# Editing a nanobody against a DUF2322 family protein

The target is a DUF2322 family protein from Acidithiobacillaceae.

Target sequence: MTYQQGTTMSTTTLPNIDHVCKLLLYGGPLAQLQGELVKQPDQEISVAVLYQLALRHGVISPTAAREGLALLAAAGPAGDAGRAILERVLAEGDFLAVRVTR

Starting nanobody: QVQLQESGGGLVQPGGSLRLSCAASGFTIGSYHMYWVRQAPEKGLEWVSTISPDGGSTYYADSVKGRFTVSRDNAKNTLYLQMNSLKPEDAAQYYCAKLPSVDDVPDPGYRGQGTQVTVSS

Folding the sequences together gives this model.
């Protein structure tokens, strides 16, 4: 698995998440809270990927979820939380809005 | 006062086309990702399409990809959805919506009252 924080392009360049405590996940334009993803040492790559998807796509749509699953393909257990969230988006055809807490 | 007003819905035959508009006031859409969602009776909201602030990136649900095109005219503060090759499963109330910035204070999404699309079978 390759994972790098920062703005430099590489095989897997992910955003800096030092300011992130957790991601709040909201469904639809009414933004009902549906879940959260806490930044813990063993799930930092899941947090970084979902944060990147939200920045690039605006929402975590099925299109974004496919991109995120590719980024998490080799993440091992650290990617489990992220993969579960993204697979749910694909299976249900839903989308999630993301908020960061500090 | 923030408002989003959708228009352009109506009744079409399968295979027909419609163009939806969403006029925004009280905020500048050019600063935000905008998106279209739809809701059929007694169903939850279904995401349809998202467009980046400058219009350079567009994203679509698989069910509409290749048939629908999202666009925006930031000078007119207006979002559009061109819907071609319409199917009965596309029948729904269509809403445009603004997303807050990911790093902003959390708030609910904002959407308009919607416009109805009906596809006769």
């Amino acid at each position: 698995m390759t994972y790098q924080q920062g703005t430099t392009m590489s095989t897997t360049t992910l955003p800096n998440i030092d300011h992130v405590c957790k991601l709040l996940l909201y469904g639809g334009p009414l933004a009902q809270l549906q879940g959260e993803l806490v930044k813990q040492p063993d799930q930092e790559i899941s947090v970084a990927v979902l944060y990147q998807l939200a920045l690039r796509h605006g929402v975590i749509s099925p299109t974004a979820a496919r991109e995120g699953l590719a980024l998490l393909a080799a993440a091992g257990p650290a990617g489990d939380a992220g993969r579960a969230i993204l697979e749910r988006v694909l299976a249900e055809g839903d989308f999630l809005a993301v908020r960061v807490t500090r | 006062q923030v408002q989003l007003q959708e228009s352009g819905g109506g009744l079409v035959q399968p295979g027909g086309s419609l163009r939806l508009s969403c006029a925004a006031s009280g905020f500048t859409i050019g600063s935000y990702h905008m998106y279209w969602v739809r809701q059929a009776p007694e169903k939850g909201l279904e995401w349809v399409s998202t467009i980046s602030p400058d219009g350079g990136s567009t994203y679509y649900a698989d069910s509409v990809k290749g048939r629908f095109t999202v666009s925006r005219d930031n000078a007119k503060n207006t979002l559009y959805l061109q819907m071609n090759s319409l199917k009965p499963e596309d029948a729904a109330q269509y809403y445009c919506a603004k997303l807050p910035s990911v790093d902003d204070v959390p708030d609910p999404g904002y959407r308009g009252q919607g416009t109805q699309v009906t596809v006769s079978s």

The site includes the target's helices and connecting loop from Y51 to R66, its strand from A97 to V100, and loop residues such as P29 and F95. Numbering is sequential along each chain, not by an antibody scheme.

All structures and binding outcomes here are computed predictions, not laboratory measurements. Each mutant is made from, and compared with, the best nanobody so far, called the working design.

## 1. H33->Y and P100->L

With H33->Y in CDR1 and P100->L in CDR3, predicted binding is weaker. Originally, H33 rests against target H57 and G58, and P100 against target R99. The mutant cannot be placed reliably, so neither edit can be singled out.

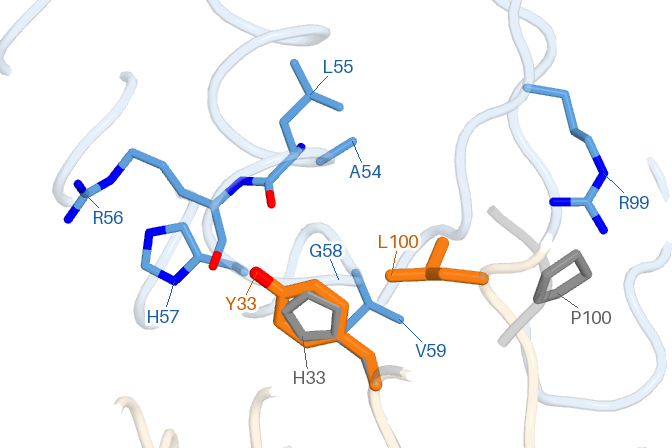
H33->Y and P100->L overlaid on the earlier pose near target H57, G58 and R99, with old side chains gray, new ones orange and target residues blue. Each close-up shows one of several predicted models, with close polar atoms joined by dashes; a bond that most other predictions lack is treated as absent in the text.

## 2. H33->L

H33->L alone makes a poorer predicted binder. Leucine lacks the flat, polar ring that lies against target H57 and G58. That may matter, but there is no dependable pose to confirm it.

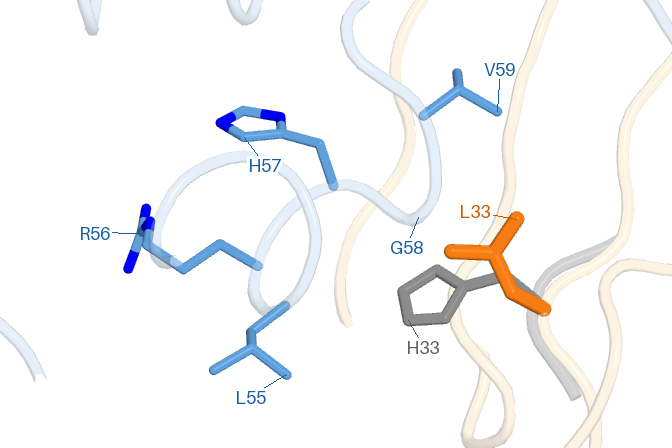
H33->L overlaid on the earlier pose, beside target R56, H57 and G58.

## 3. S101->L and D103->T

The CDR3 edits S101->L and D103->T weaken predicted binding. Beforehand, S101 grazes target R99 and D103 hydrogen-bonds to target Y51. Losing the carboxylate could be costly, though the paired edits and an uncertain pose leave the cause open.

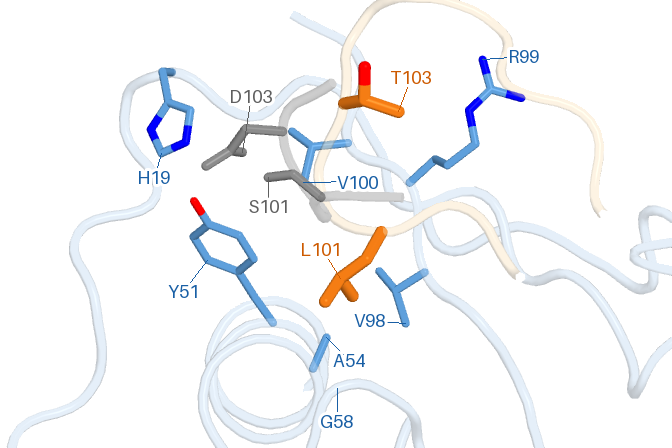
S101->L and D103->T with target H19, Y51 and R99.

## 4. P100->G

Predicted binding is much stronger with P100->G. Proline's packing against target R99 gives way to a hydrogen bond from the glycine backbone to that residue. Glycine's flexibility may let this version of CDR3 settle against the strand. The mutant becomes the working design.

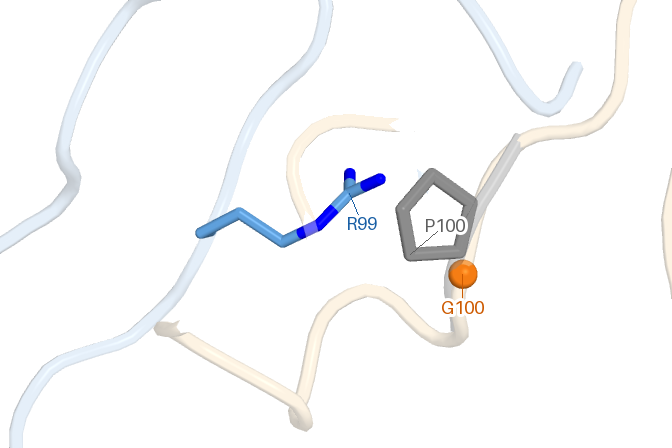
P100->G beside target R99.

## 5. G100->A and V102->L

Combining G100->A with V102->L gives a poorer predicted binder. L102 keeps valine's contacts with target Y51, A54, L55 and V98, but not its backbone hydrogen bond to target V100. Position 100 loses its bond to target R99, and D103 its bonds to target H19 and Y51. Although nanobody Y35 gains a bond to target G58, the extra bulk seems to unsettle CDR3.

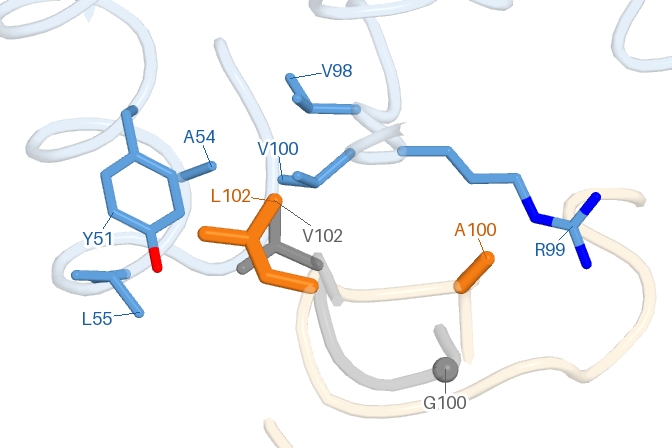
G100->A and V102->L among target Y51, L55, V98 and R99.

## 6. H33->T and V102->M

H33->T with V102->M leaves predicted binding much weaker. In the working design, H33 hydrogen-bonds to the backbone of target R56, and V102 fills the hydrophobic patch around target Y51 and V98. Threonine may be too short or methionine too long, but no reliable pose distinguishes these possibilities.

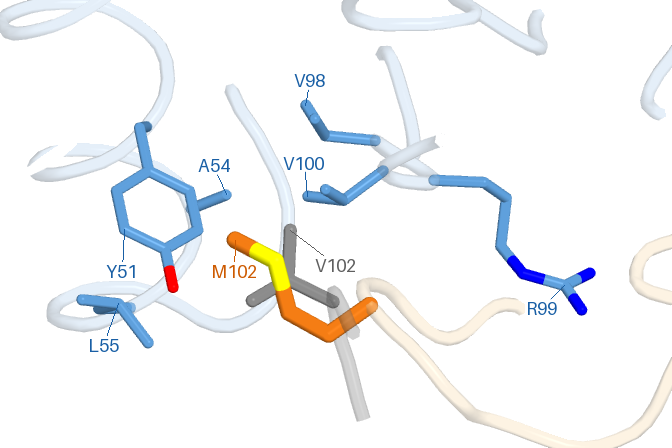
V102->M with target Y51, A54, L55 and V98.

## 7. P108->F

P108->F in CDR3 produces a much poorer predicted binder. The proline only brushes target A31, too little contact to explain the drop, and the mutant's placement is uncertain. Proline may shape the loop, or phenylalanine may lack room.

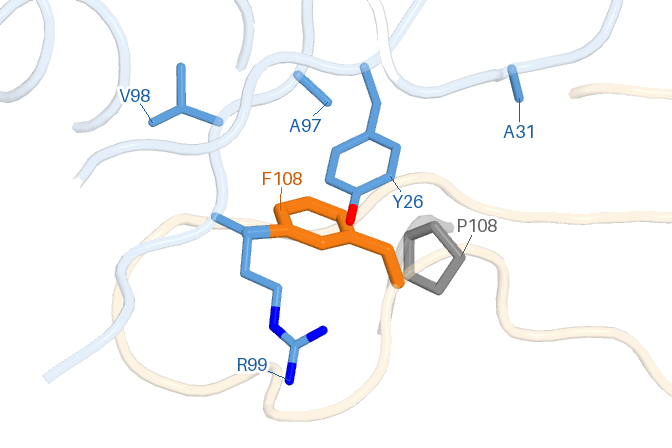
P108->F near target Y26, A31 and A97.

## 8. H33->F and G100->P

Predicted binding weakens with H33->F and G100->P. Phenylalanine still lies against target H57 and G58 but cannot make histidine's hydrogen bond to target R56. Position 100 loses its bond to target R99, and V102 its packing with target L55 and V98. Either edit could be responsible.

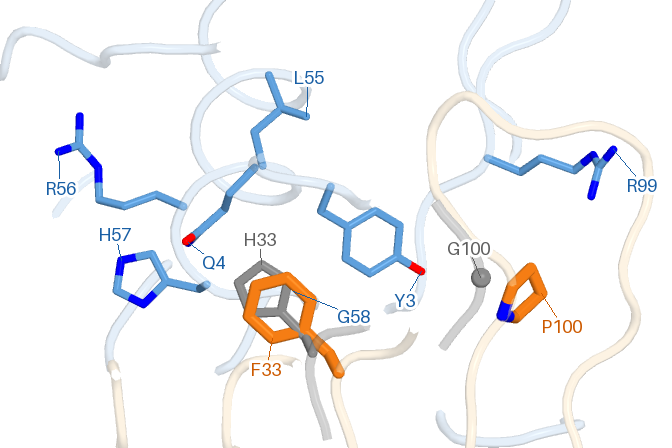
H33->F and G100->P with target R56, H57, G58 and R99.

## 9. L99->V and V102->P

Together, L99->V and V102->P in CDR3 make a better predicted binder. Position 99 trades contact with target A97 for target G58 and V59. P102 keeps valine's hydrophobic contacts and the backbone bond to target V100. A closer fit or a stiffer loop could explain the gain, and both edits are carried forward.

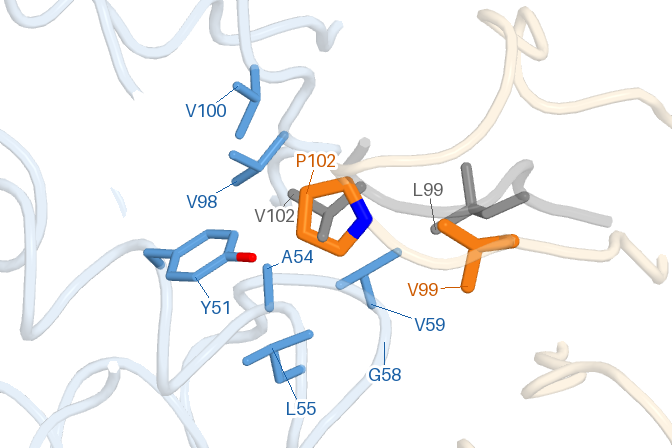
L99->V and V102->P among target Y51, G58, V59 and V98.

## 10. D103->K

After D103->K, predicted binding is much weaker. Aspartate hydrogen-bonds to target H19 and Y51, whereas lysine finds no lasting partner. The nanobody shifts, gaining contacts elsewhere but pulling its H33 away from target R56, H57 and G58. This spot appears to suit a short hydrogen-bond acceptor over a long, positive side chain.

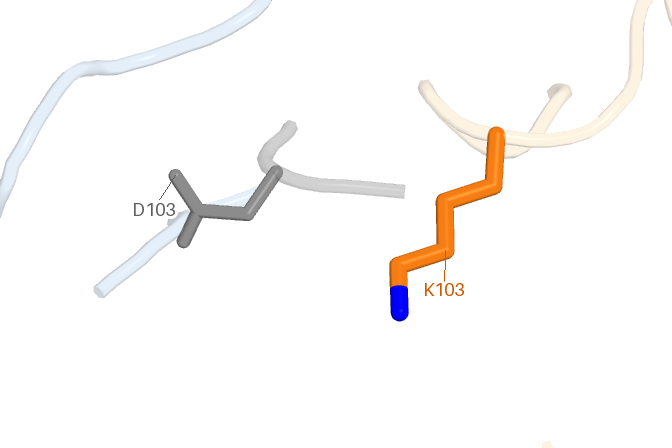
D103->K, with the earlier nanobody overlaid on the new pose.

## 11. V105->E

V105->E in CDR3 strengthens predicted binding. Valine has no persistent target contact, and glutamate only skims target R99, so contacts explain little. Attraction to the arginine, or a more polar exposed surface, may help. E105 joins the working design.

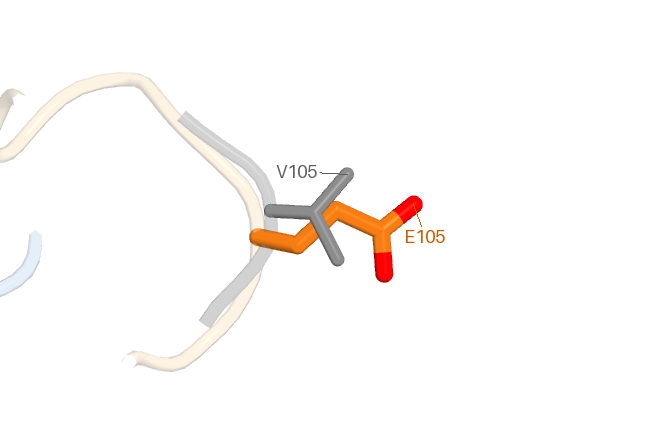
V105->E, with no target residue close enough to draw.

## 12. D103->S and G109->A

The mutant carrying D103->S and G109->A in CDR3 is a poorer predicted binder. Serine keeps the hydrogen bond to target Y51 but loses the packing against it and the bond to target H19. Those losses may outweigh alanine's closer contact with target P29.

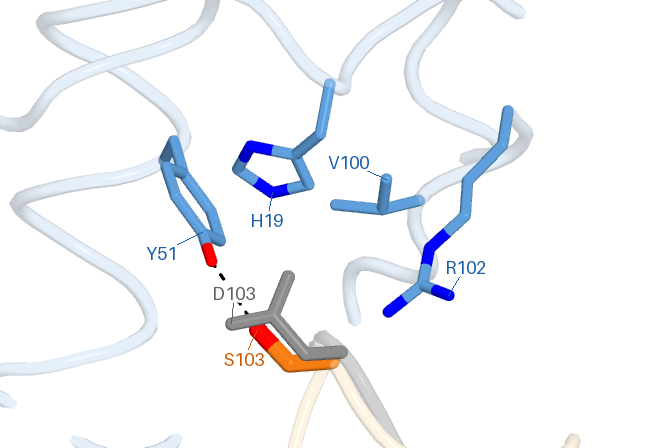
D103->S beside target H19 and Y51.

## 13. G100->P and S101->K

With G100->P and S101->K, predicted binding is stronger. By now G100 has no stable target contact, and proline adds packing against target A97. Position 101 swaps a faint contact with target L55 for faint ones with target V98 and R99, while P102 loses target A54.

Proline may be acceptable again because glycine's hydrogen bond is already gone in this altered loop, although lysine's share is not isolated. Both edits are kept.

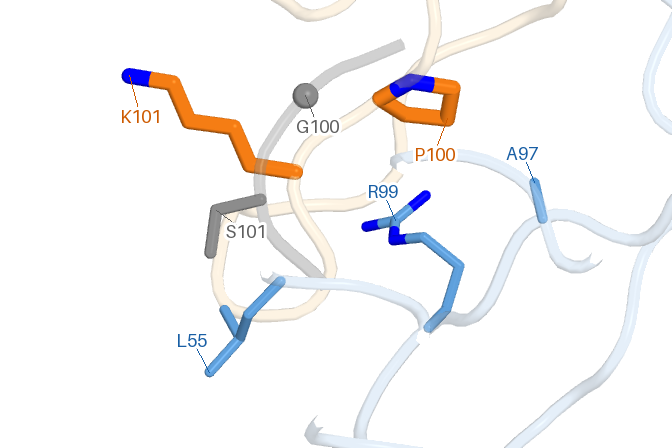
G100->P and S101->K near target L55, A97 and R99.

## 14. D103->V and G109->I

Pairing D103->V with G109->I weakens predicted binding. Valine's side chain cannot hydrogen-bond to target H19 or Y51, and isoleucine makes no lasting contact. Nanobody Y110 also loses its backbone bond to target P29. P102 regains target A54, apparently too little to compensate.

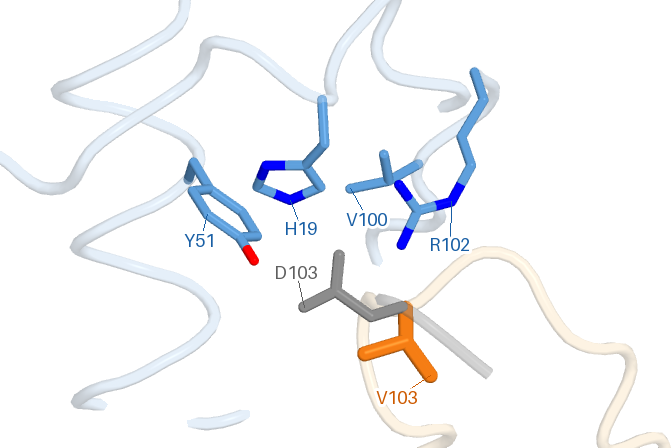
D103->V with target H19, Y51 and V100.

## 15. D104->M

D104->M in CDR3 leaves predicted binding about the same. A backbone hydrogen bond to target R99 fades to a light touch, suggesting that neither this bond nor the charge is essential. The working design keeps D104.

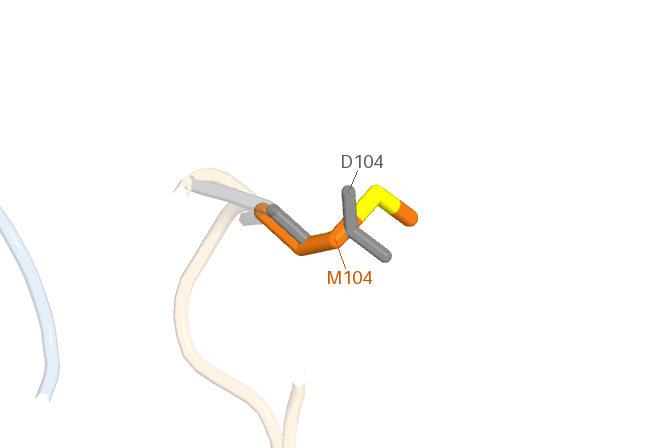
D104->M, with no target residue near enough to show.

## 16. K101->D

Predicted binding is essentially unchanged by K101->D. Lysine only grazes target V98 and R99, and aspartate has no steady partner, so charge here seems to matter little. K101 stays.

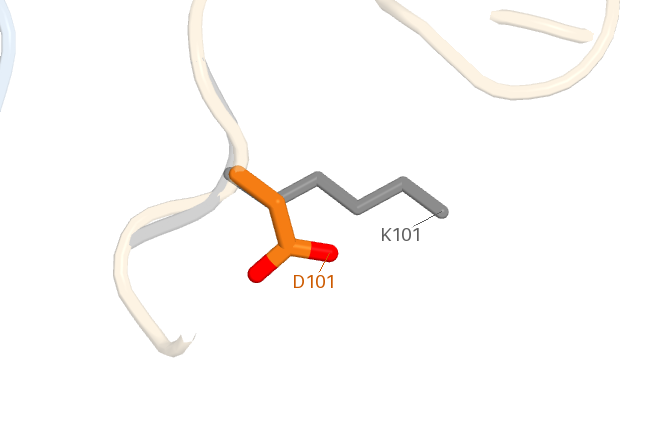
K101->D, with no target residue within drawing range.

## 17. H33->F and P100->E

H33->F plus P100->E yields a much poorer predicted binder. Glutamate forms a salt bridge with target R99 in place of proline's packing on target A97, and P102 loses contact with target V98. Phenylalanine again packs but lacks the hydrogen bond to target R56. The salt bridge evidently cannot offset the other changes.

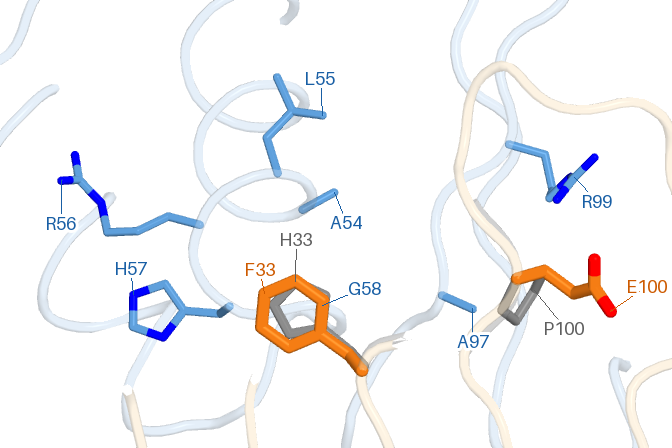
H33->F and P100->E with target R56, H57, A97 and R99.

## The final design

Mutant 13 is the best overall, a much better predicted binder than the start, with a confidently modelled interface. It carries L99->V, S101->K, V102->P and V105->E, with position 100 back at proline.

Final sequence: QVQLQESGGGLVQPGGSLRLSCAASGFTIGSYHMYWVRQAPEKGLEWVSTISPDGGSTYYADSVKGRFTVSRDNAKNTLYLQMNSLKPEDAAQYYCAKVPKPDDEPDPGYRGQGTQVTVSS

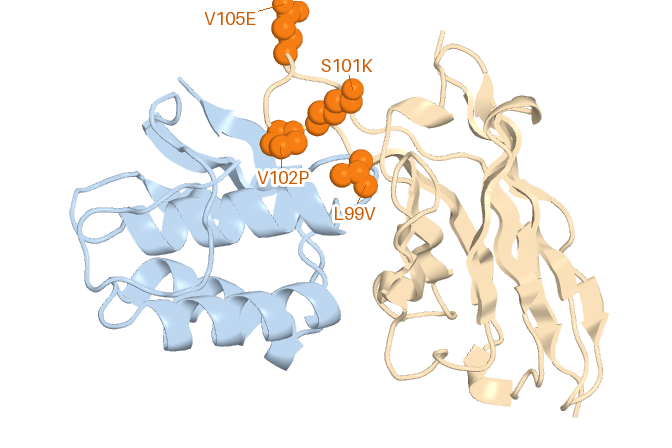
The final complex, with the target pale blue, the nanobody pale orange and side chains that differ from the start as orange spheres.

## What this target wants from a binder

The predictions favor histidine at nanobody position 33, where it both packs against target H57 and G58 and hydrogen-bonds to the backbone of target R56. They also favor aspartate at 103, bonded to target H19 and Y51. Every mutant replacing either is a poorer predicted binder, though most carry a second edit.

Elsewhere in CDR3, they favor compact hydrophobic residues: valine at 99 against target G58 and V59, together with proline at 102 against target Y51 and V98. Glutamate is preferred to valine at 105. Whether glycine or proline suits 100 appears to depend on its neighbors, while 101 and 104 tolerate the single edits tried.

Nanobody Y35, V37, L45 and W47 provide a hydrophobic surface for target F95, and D62 pairs with target R66, though no mutant tests these positions.

The predictions argue most clearly against lysine at 103 and phenylalanine at 108. Less directly, they discourage larger side chains at 100 and 102, and gaining one contact at the cost of established packing and hydrogen bonds.